Interviewer: The target is a bacterial (2Fe-2S) ferredoxin domain-containing protein, with this sequence: MDKTKLQENAAKLGIGKYSRHVLLCTGLTCCTEKEGLEAWEELKKQIKEQGLTSGDNACYRTKVGCLRLCESGPIATVYPEGIWYASMTKENIGALVESHLVNGKPLEDLVITKNPLPRDQASSKES

The starting antibody Fv, its heavy and light chains each numbered sequentially, is: VH: QVQLVQSGAEVKKPGSSVKVSCKASGGSFSIHSFHWVRQAPGQGLEWIGRIFLLYDNTNYNQKFKGRATITADKSTSTAYMELSSLRSEDTAVYYCARVDYGGGYLLGYWGQGTLVTVSS VL: QIQLTQSPSSLSASVGDRVTITCSASSSVAYVYWYQQKPGKAPKAWIYYTGSLASGVPSRFSGSGSGTDYTLTISSLQPEDFATYYCQQNLRGLYTFGGGTKVEIK

Designer: Everything said here about structures and binding outcomes is computed rather than measured.

Interviewer: The first mutant is heavy Y55→F, in CDR-H2. How does it fare?

Designer: It scores far below the starting design. Heavy Y55 rests against target K105, but with phenylalanine the prediction cannot settle on a pose. The swap removes only a hydroxyl, so this site may need a polar tip on its ring, although the starting contacts show no hydrogen bond to explain that. Tyrosine stays.

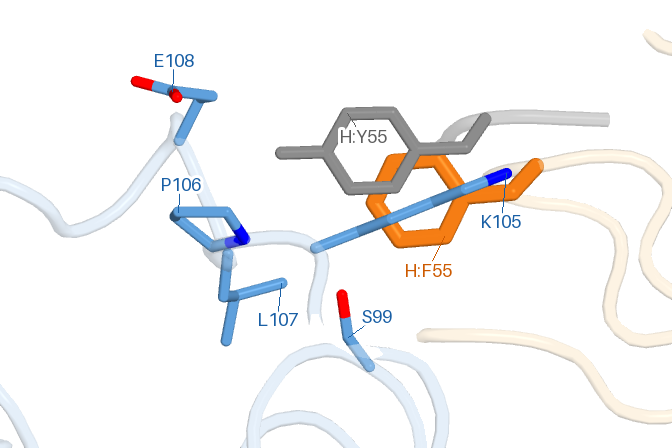
Heavy Y55→F near target K105, P106 and L107, with the old side chain in gray, the new one in orange and target residues in blue. Dashes in these pictures mark polar contacts in a single prediction; the text counts only contacts that most of the models share.

Interviewer: What about light L91→S, in CDR-L3?

Designer: That also comes out far behind the start in the prediction. Light L91 lies against target E49, and the serine mutant has no reliable placement. Serine is small and polar, so it probably cannot replace the surface that leucine covers.

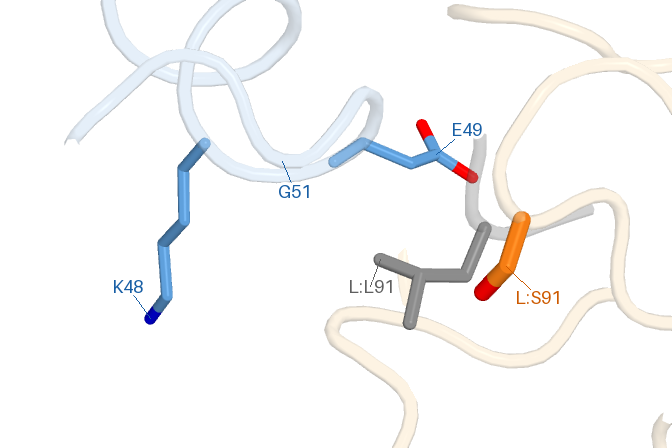
Light L91→S beside target K48, E49 and G51.

Interviewer: Next is heavy Y105→D + light A30→Y, in CDR-H3 and CDR-L1.

Designer: The pair is predicted to diminish binding sharply, and neither swap is kept. In the start, heavy Y105 lies against target Q46 and Q50 and hydrogen-bonds to both, while light A30 fits against target K48 and E49. The mutant's pose is too uncertain to read. Aspartate brings negative charge toward a surface rich in glutamates, and tyrosine may be too bulky for the alanine's place, but the two effects cannot be separated.

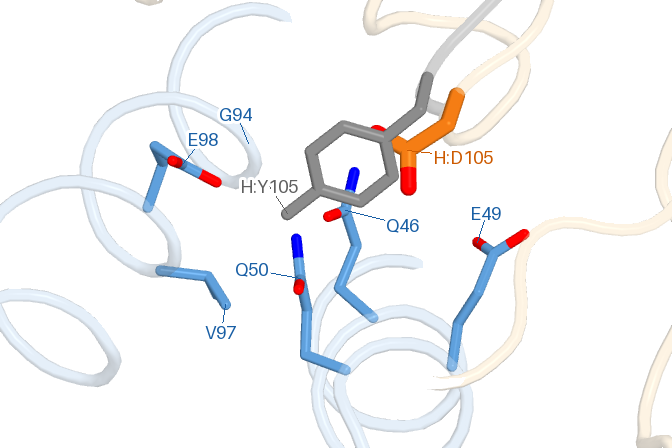
Heavy Y105→D among target Q46, E49, Q50 and E98.

Interviewer: What happens with heavy G102→H, in CDR-H3?

Designer: It underperforms the start in silico, so glycine remains. Heavy G102 only grazes target E42, K90 and E91, and with histidine no convincing complex emerges. A large ring may crowd this spot or restrict a bend that glycine allows.

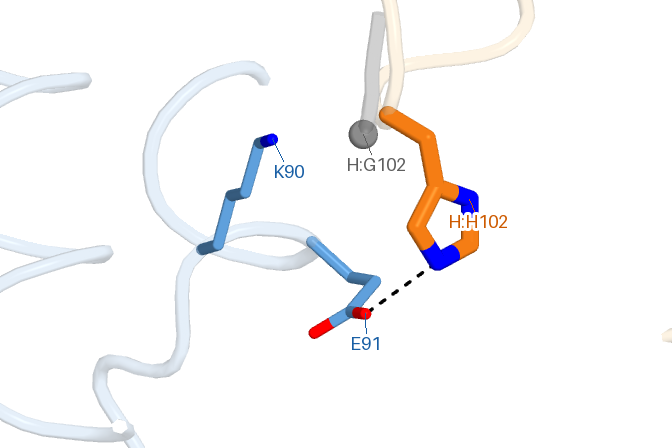
Heavy G102→H near target K90 and E91.

Interviewer: And heavy S30→N + light Y33→K, in the first CDR of each chain?

Designer: It scores about level with the start and is not carried forward. Heavy S30 brushes target D109, whereas asparagine finds no lasting partner. Light Y33 touches and hydrogen-bonds to target E49, and lysine replaces that with a salt bridge. Heavy Y101 and Y105 gain hydrogen bonds elsewhere, but light L91 and R92 lose their contacts with target E49. The gains and losses may cancel.

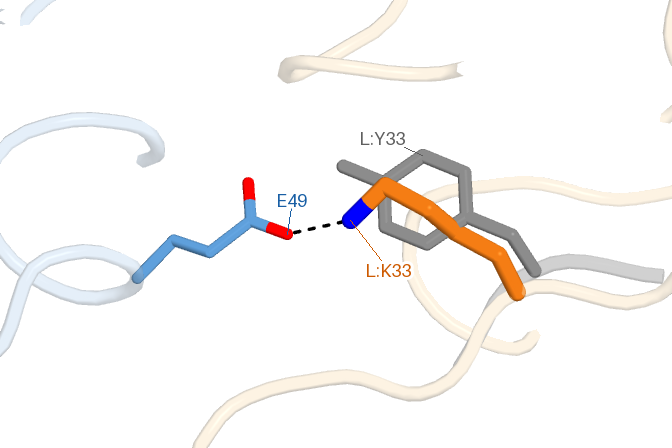
Light Y33→K beside target E49.

Interviewer: How does light N90→Q, in CDR-L3, compare?

Designer: It is predicted to boost binding greatly and becomes the best design so far. Light N90 merely leans on target E49, while glutamine, the same amide on a chain one carbon longer, hydrogen-bonds to target Q50. Its neighbors follow: light L91 and the backbone of light R92 both trade target E49 for Q50. Heavy Y101 also settles against target E98. The extra reach seems to let the light loop organize around target Q50.

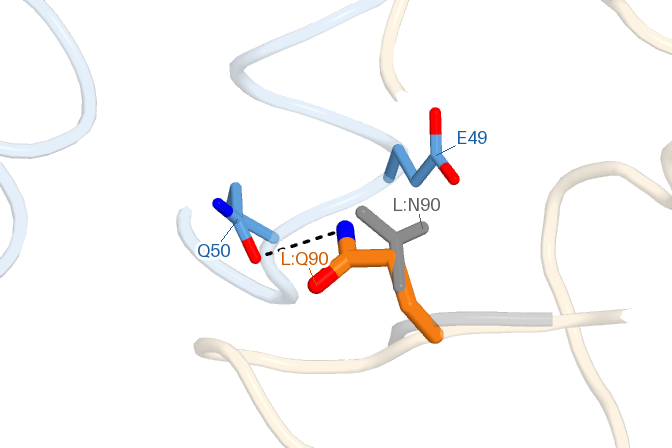
Light N90→Q with target E49 and Q50.

Interviewer: With light Q90 in place, what does light Y49→L do in CDR-L2?

Designer: The mutant scores below the best design so far and is dropped. Light Y49 lies across target E42 and K45 and hydrogen-bonds to the glutamate. Leucine only skims that helix, and heavy Y101 loses its close fit against target E98. A shorter side chain with no hydroxyl apparently cannot do the tyrosine's job.

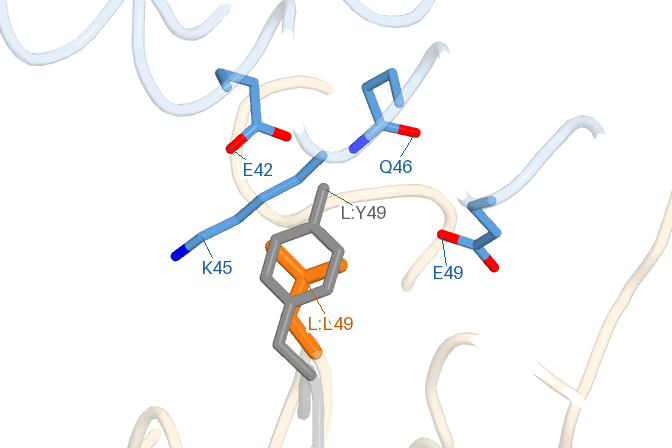
Light Y49→L facing target E42, K45, Q46 and E49.

Interviewer: Take two CDR-H3 swaps together, heavy G102→S + heavy Y105→Q.

Designer: The prediction is essentially a tie, so the best design so far is unchanged. Serine makes fuller contact with target E91 than glycine does. Glutamine keeps the hydrogen bond to target Q46 but gives up the one to Q50, along with the ring's broad coverage. Elsewhere, heavy I31 meets target A95 and the heavy G104 backbone bonds to target Q46. These small gains may offset the missing ring.

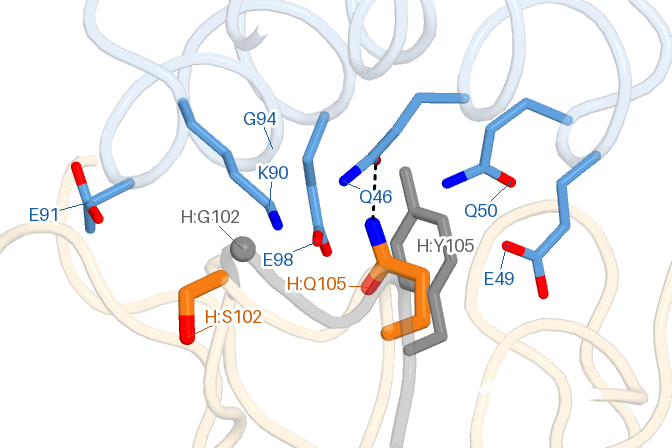
Heavy G102→S + heavy Y105→Q with target Q46, Q50, E91 and E98.

Interviewer: And heavy Y105→L by itself?

Designer: It comes out behind in the prediction and is set aside. Tyrosine spans target Q46, E49, Q50 and E98, while leucine holds only E49 and has no side-chain group for hydrogen bonding. Light Q90 and L91 also lose their hold on target Q50. New hydrogen bonds, from light Q90 to the target E49 backbone and from heavy N57 to target N103, do not seem to compensate.

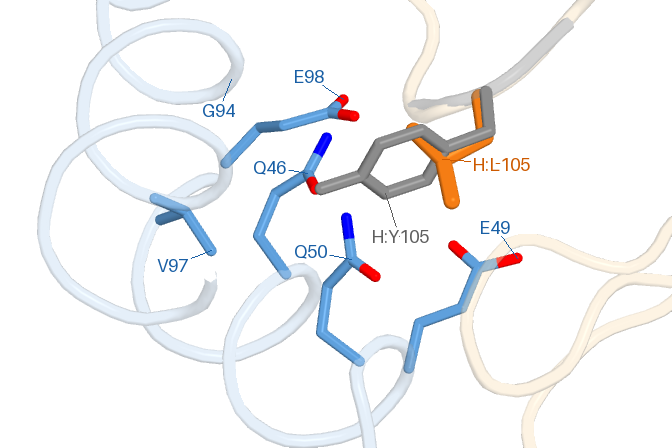
Heavy Y105→L among target Q46, E49, Q50 and E98.

Interviewer: What does light T50→K, in CDR-L2, bring?

Designer: No real change in silico, and threonine stays. Neither residue has a steady contact with the target, so the added charge presumably has nothing to pair with.

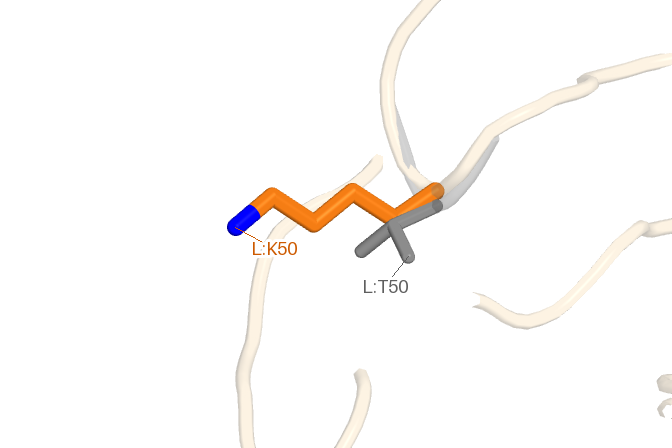
Light T50→K, with no target residue close enough to be drawn.

Interviewer: How about heavy G103→R, in CDR-H3?

Designer: This one outperforms the best design so far in silico, and it is carried forward with light Q90. The contacts do not explain why. Glycine and arginine both make only glancing contact with target E42, and heavy Y101 loses its snug fit against target E98. A longer-range attraction to the glutamate is plausible, but no salt bridge appears.

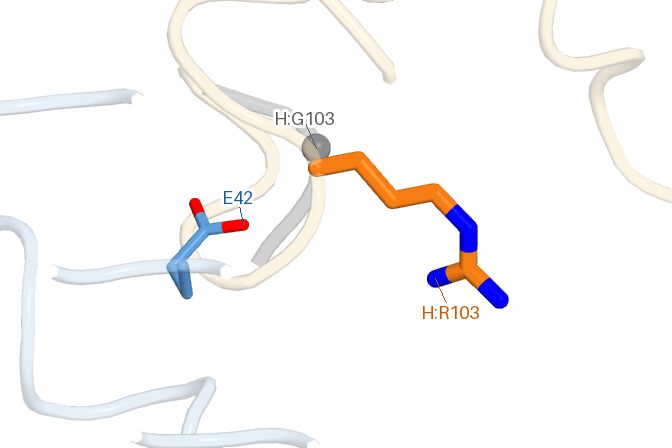
Heavy G103→R near target E42.

Interviewer: On that background, what follows from heavy N57→D, in CDR-H2?

Designer: Predicted binding stays about the same, and the swap is not kept. Asparagine has a faint contact with target N103, whereas aspartate forms a salt bridge with target K105. Charged groups give up favorable interactions with water when they pair, which may leave little net benefit.

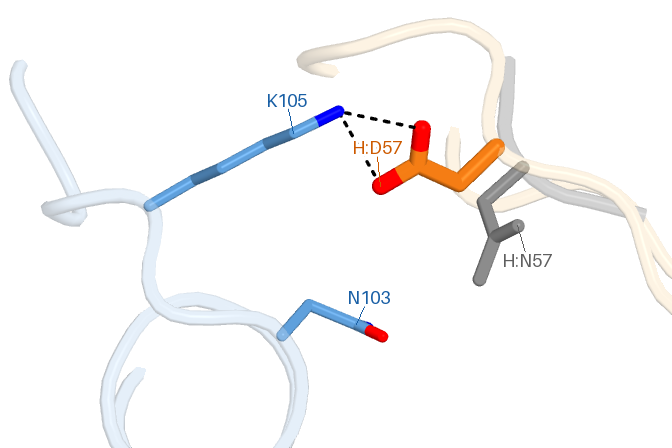
Heavy N57→D with target N103 and K105.

Interviewer: Back in CDR-L2, what about light Y49→K?

Designer: It falls far behind the best design so far in the prediction, so tyrosine stays. Lysine turns the hydrogen bond with target E42 into a salt bridge, but it also sits against the like charge of target K45. Light Y31 loses target K48, even as heavy S30 and I31 gain contacts around target D109. Since leucine also underperforms here, I infer that the site prefers a neutral ring with a polar tip, able to lie across both charges.

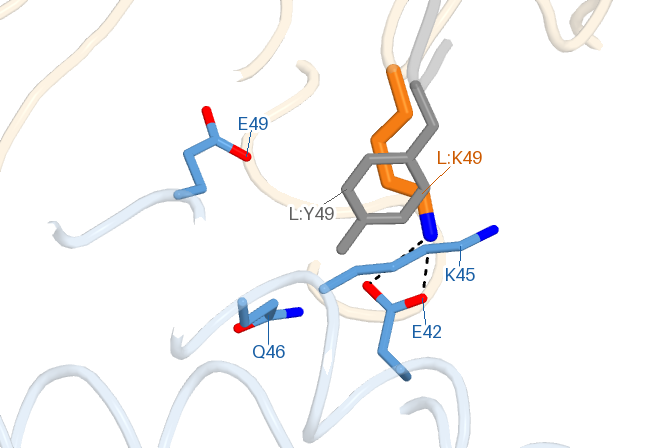
Light Y49→K facing target E42, K45, Q46 and E49.

Interviewer: And heavy L53→P + heavy Y105→M, in CDR-H2 and CDR-H3?

Designer: Together they score above the best design so far, and both are kept. Methionine lies along target Q46 and E49, without the tyrosine's hydrogen bonds. Heavy position 53 has no stable target contact before or after, yet heavy I31 and F52 now reach target L107 and heavy Y55 reaches target P106, while heavy F52 leaves target E98. Proline may reshape CDR-H2, and flexible methionine may fit where branched leucine does not. Neither swap appears alone, so neither gets the credit.

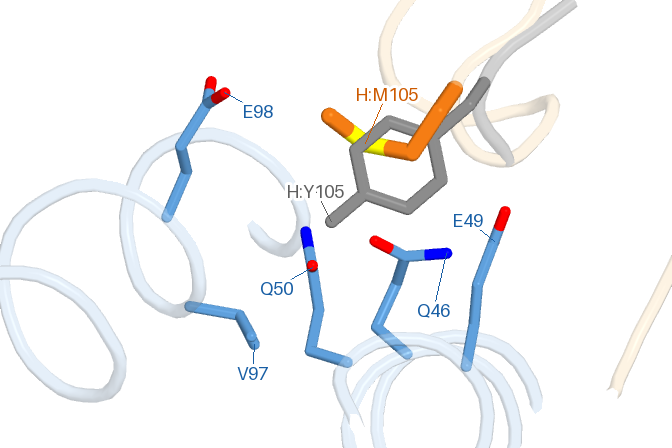
Heavy Y105→M among target Q46, E49, Q50 and E98.

Interviewer: Which design is the best overall?

Designer: The one carrying light N90→Q + heavy G103→R + heavy L53→P + heavy Y105→M. It scores far above the start, and its interface is predicted with confidence. Its sequence is: VH: QVQLVQSGAEVKKPGSSVKVSCKASGGSFSIHSFHWVRQAPGQGLEWIGRIFPLYDNTNYNQKFKGRATITADKSTSTAYMELSSLRSEDTAVYYCARVDYGRGMLLGYWGQGTLVTVSS VL: QIQLTQSPSSLSASVGDRVTITCSASSSVAYVYWYQQKPGKAPKAWIYYTGSLASGVPSRFSGSGSGTDYTLTISSLQPEDFATYYCQQQLRGLYTFGGGTKVEIK

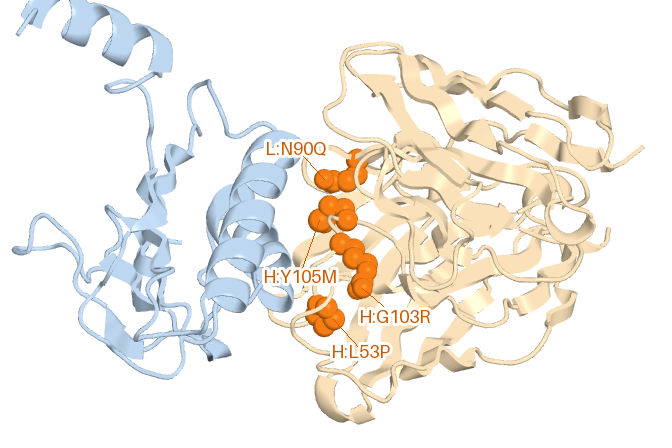
The whole final complex, with the target in pale blue, the binder in pale orange and the side chains that differ from the start as orange spheres.

Interviewer: So what does this target want from a binder?

Designer: Along the target helix from E42 to Q50, the predictions favor neutral side chains that cover the surface and make hydrogen bonds. That means tyrosine at light 49 across target E42 and K45, glutamine at light 90 reaching target E49 and Q50, and leucine beside it at light 91. Light Y31 and Y33 line the same helix. Heavy 105 suits tyrosine, or methionine when paired with heavy P53.

On the other side of the site, heavy R50 forms a salt bridge with target E98, supported by hydrogen bonds from heavy S33 and Y101. Heavy I31, F52 and Y55 cover the target loop from K105 to L107, and heavy 55 is favored as tyrosine, which in the final model hydrogen-bonds to the target P106 backbone. Arginine is preferred to glycine at heavy 103, for unclear reasons.

The predictions argue against phenylalanine at heavy 55, histidine at heavy 102, leucine at heavy 105, serine at light 91, leucine or lysine at light 49, and heavy D105 combined with light Y30. They also give little reason to chase charge pairs, since none of the mutants that add a salt bridge comes out ahead.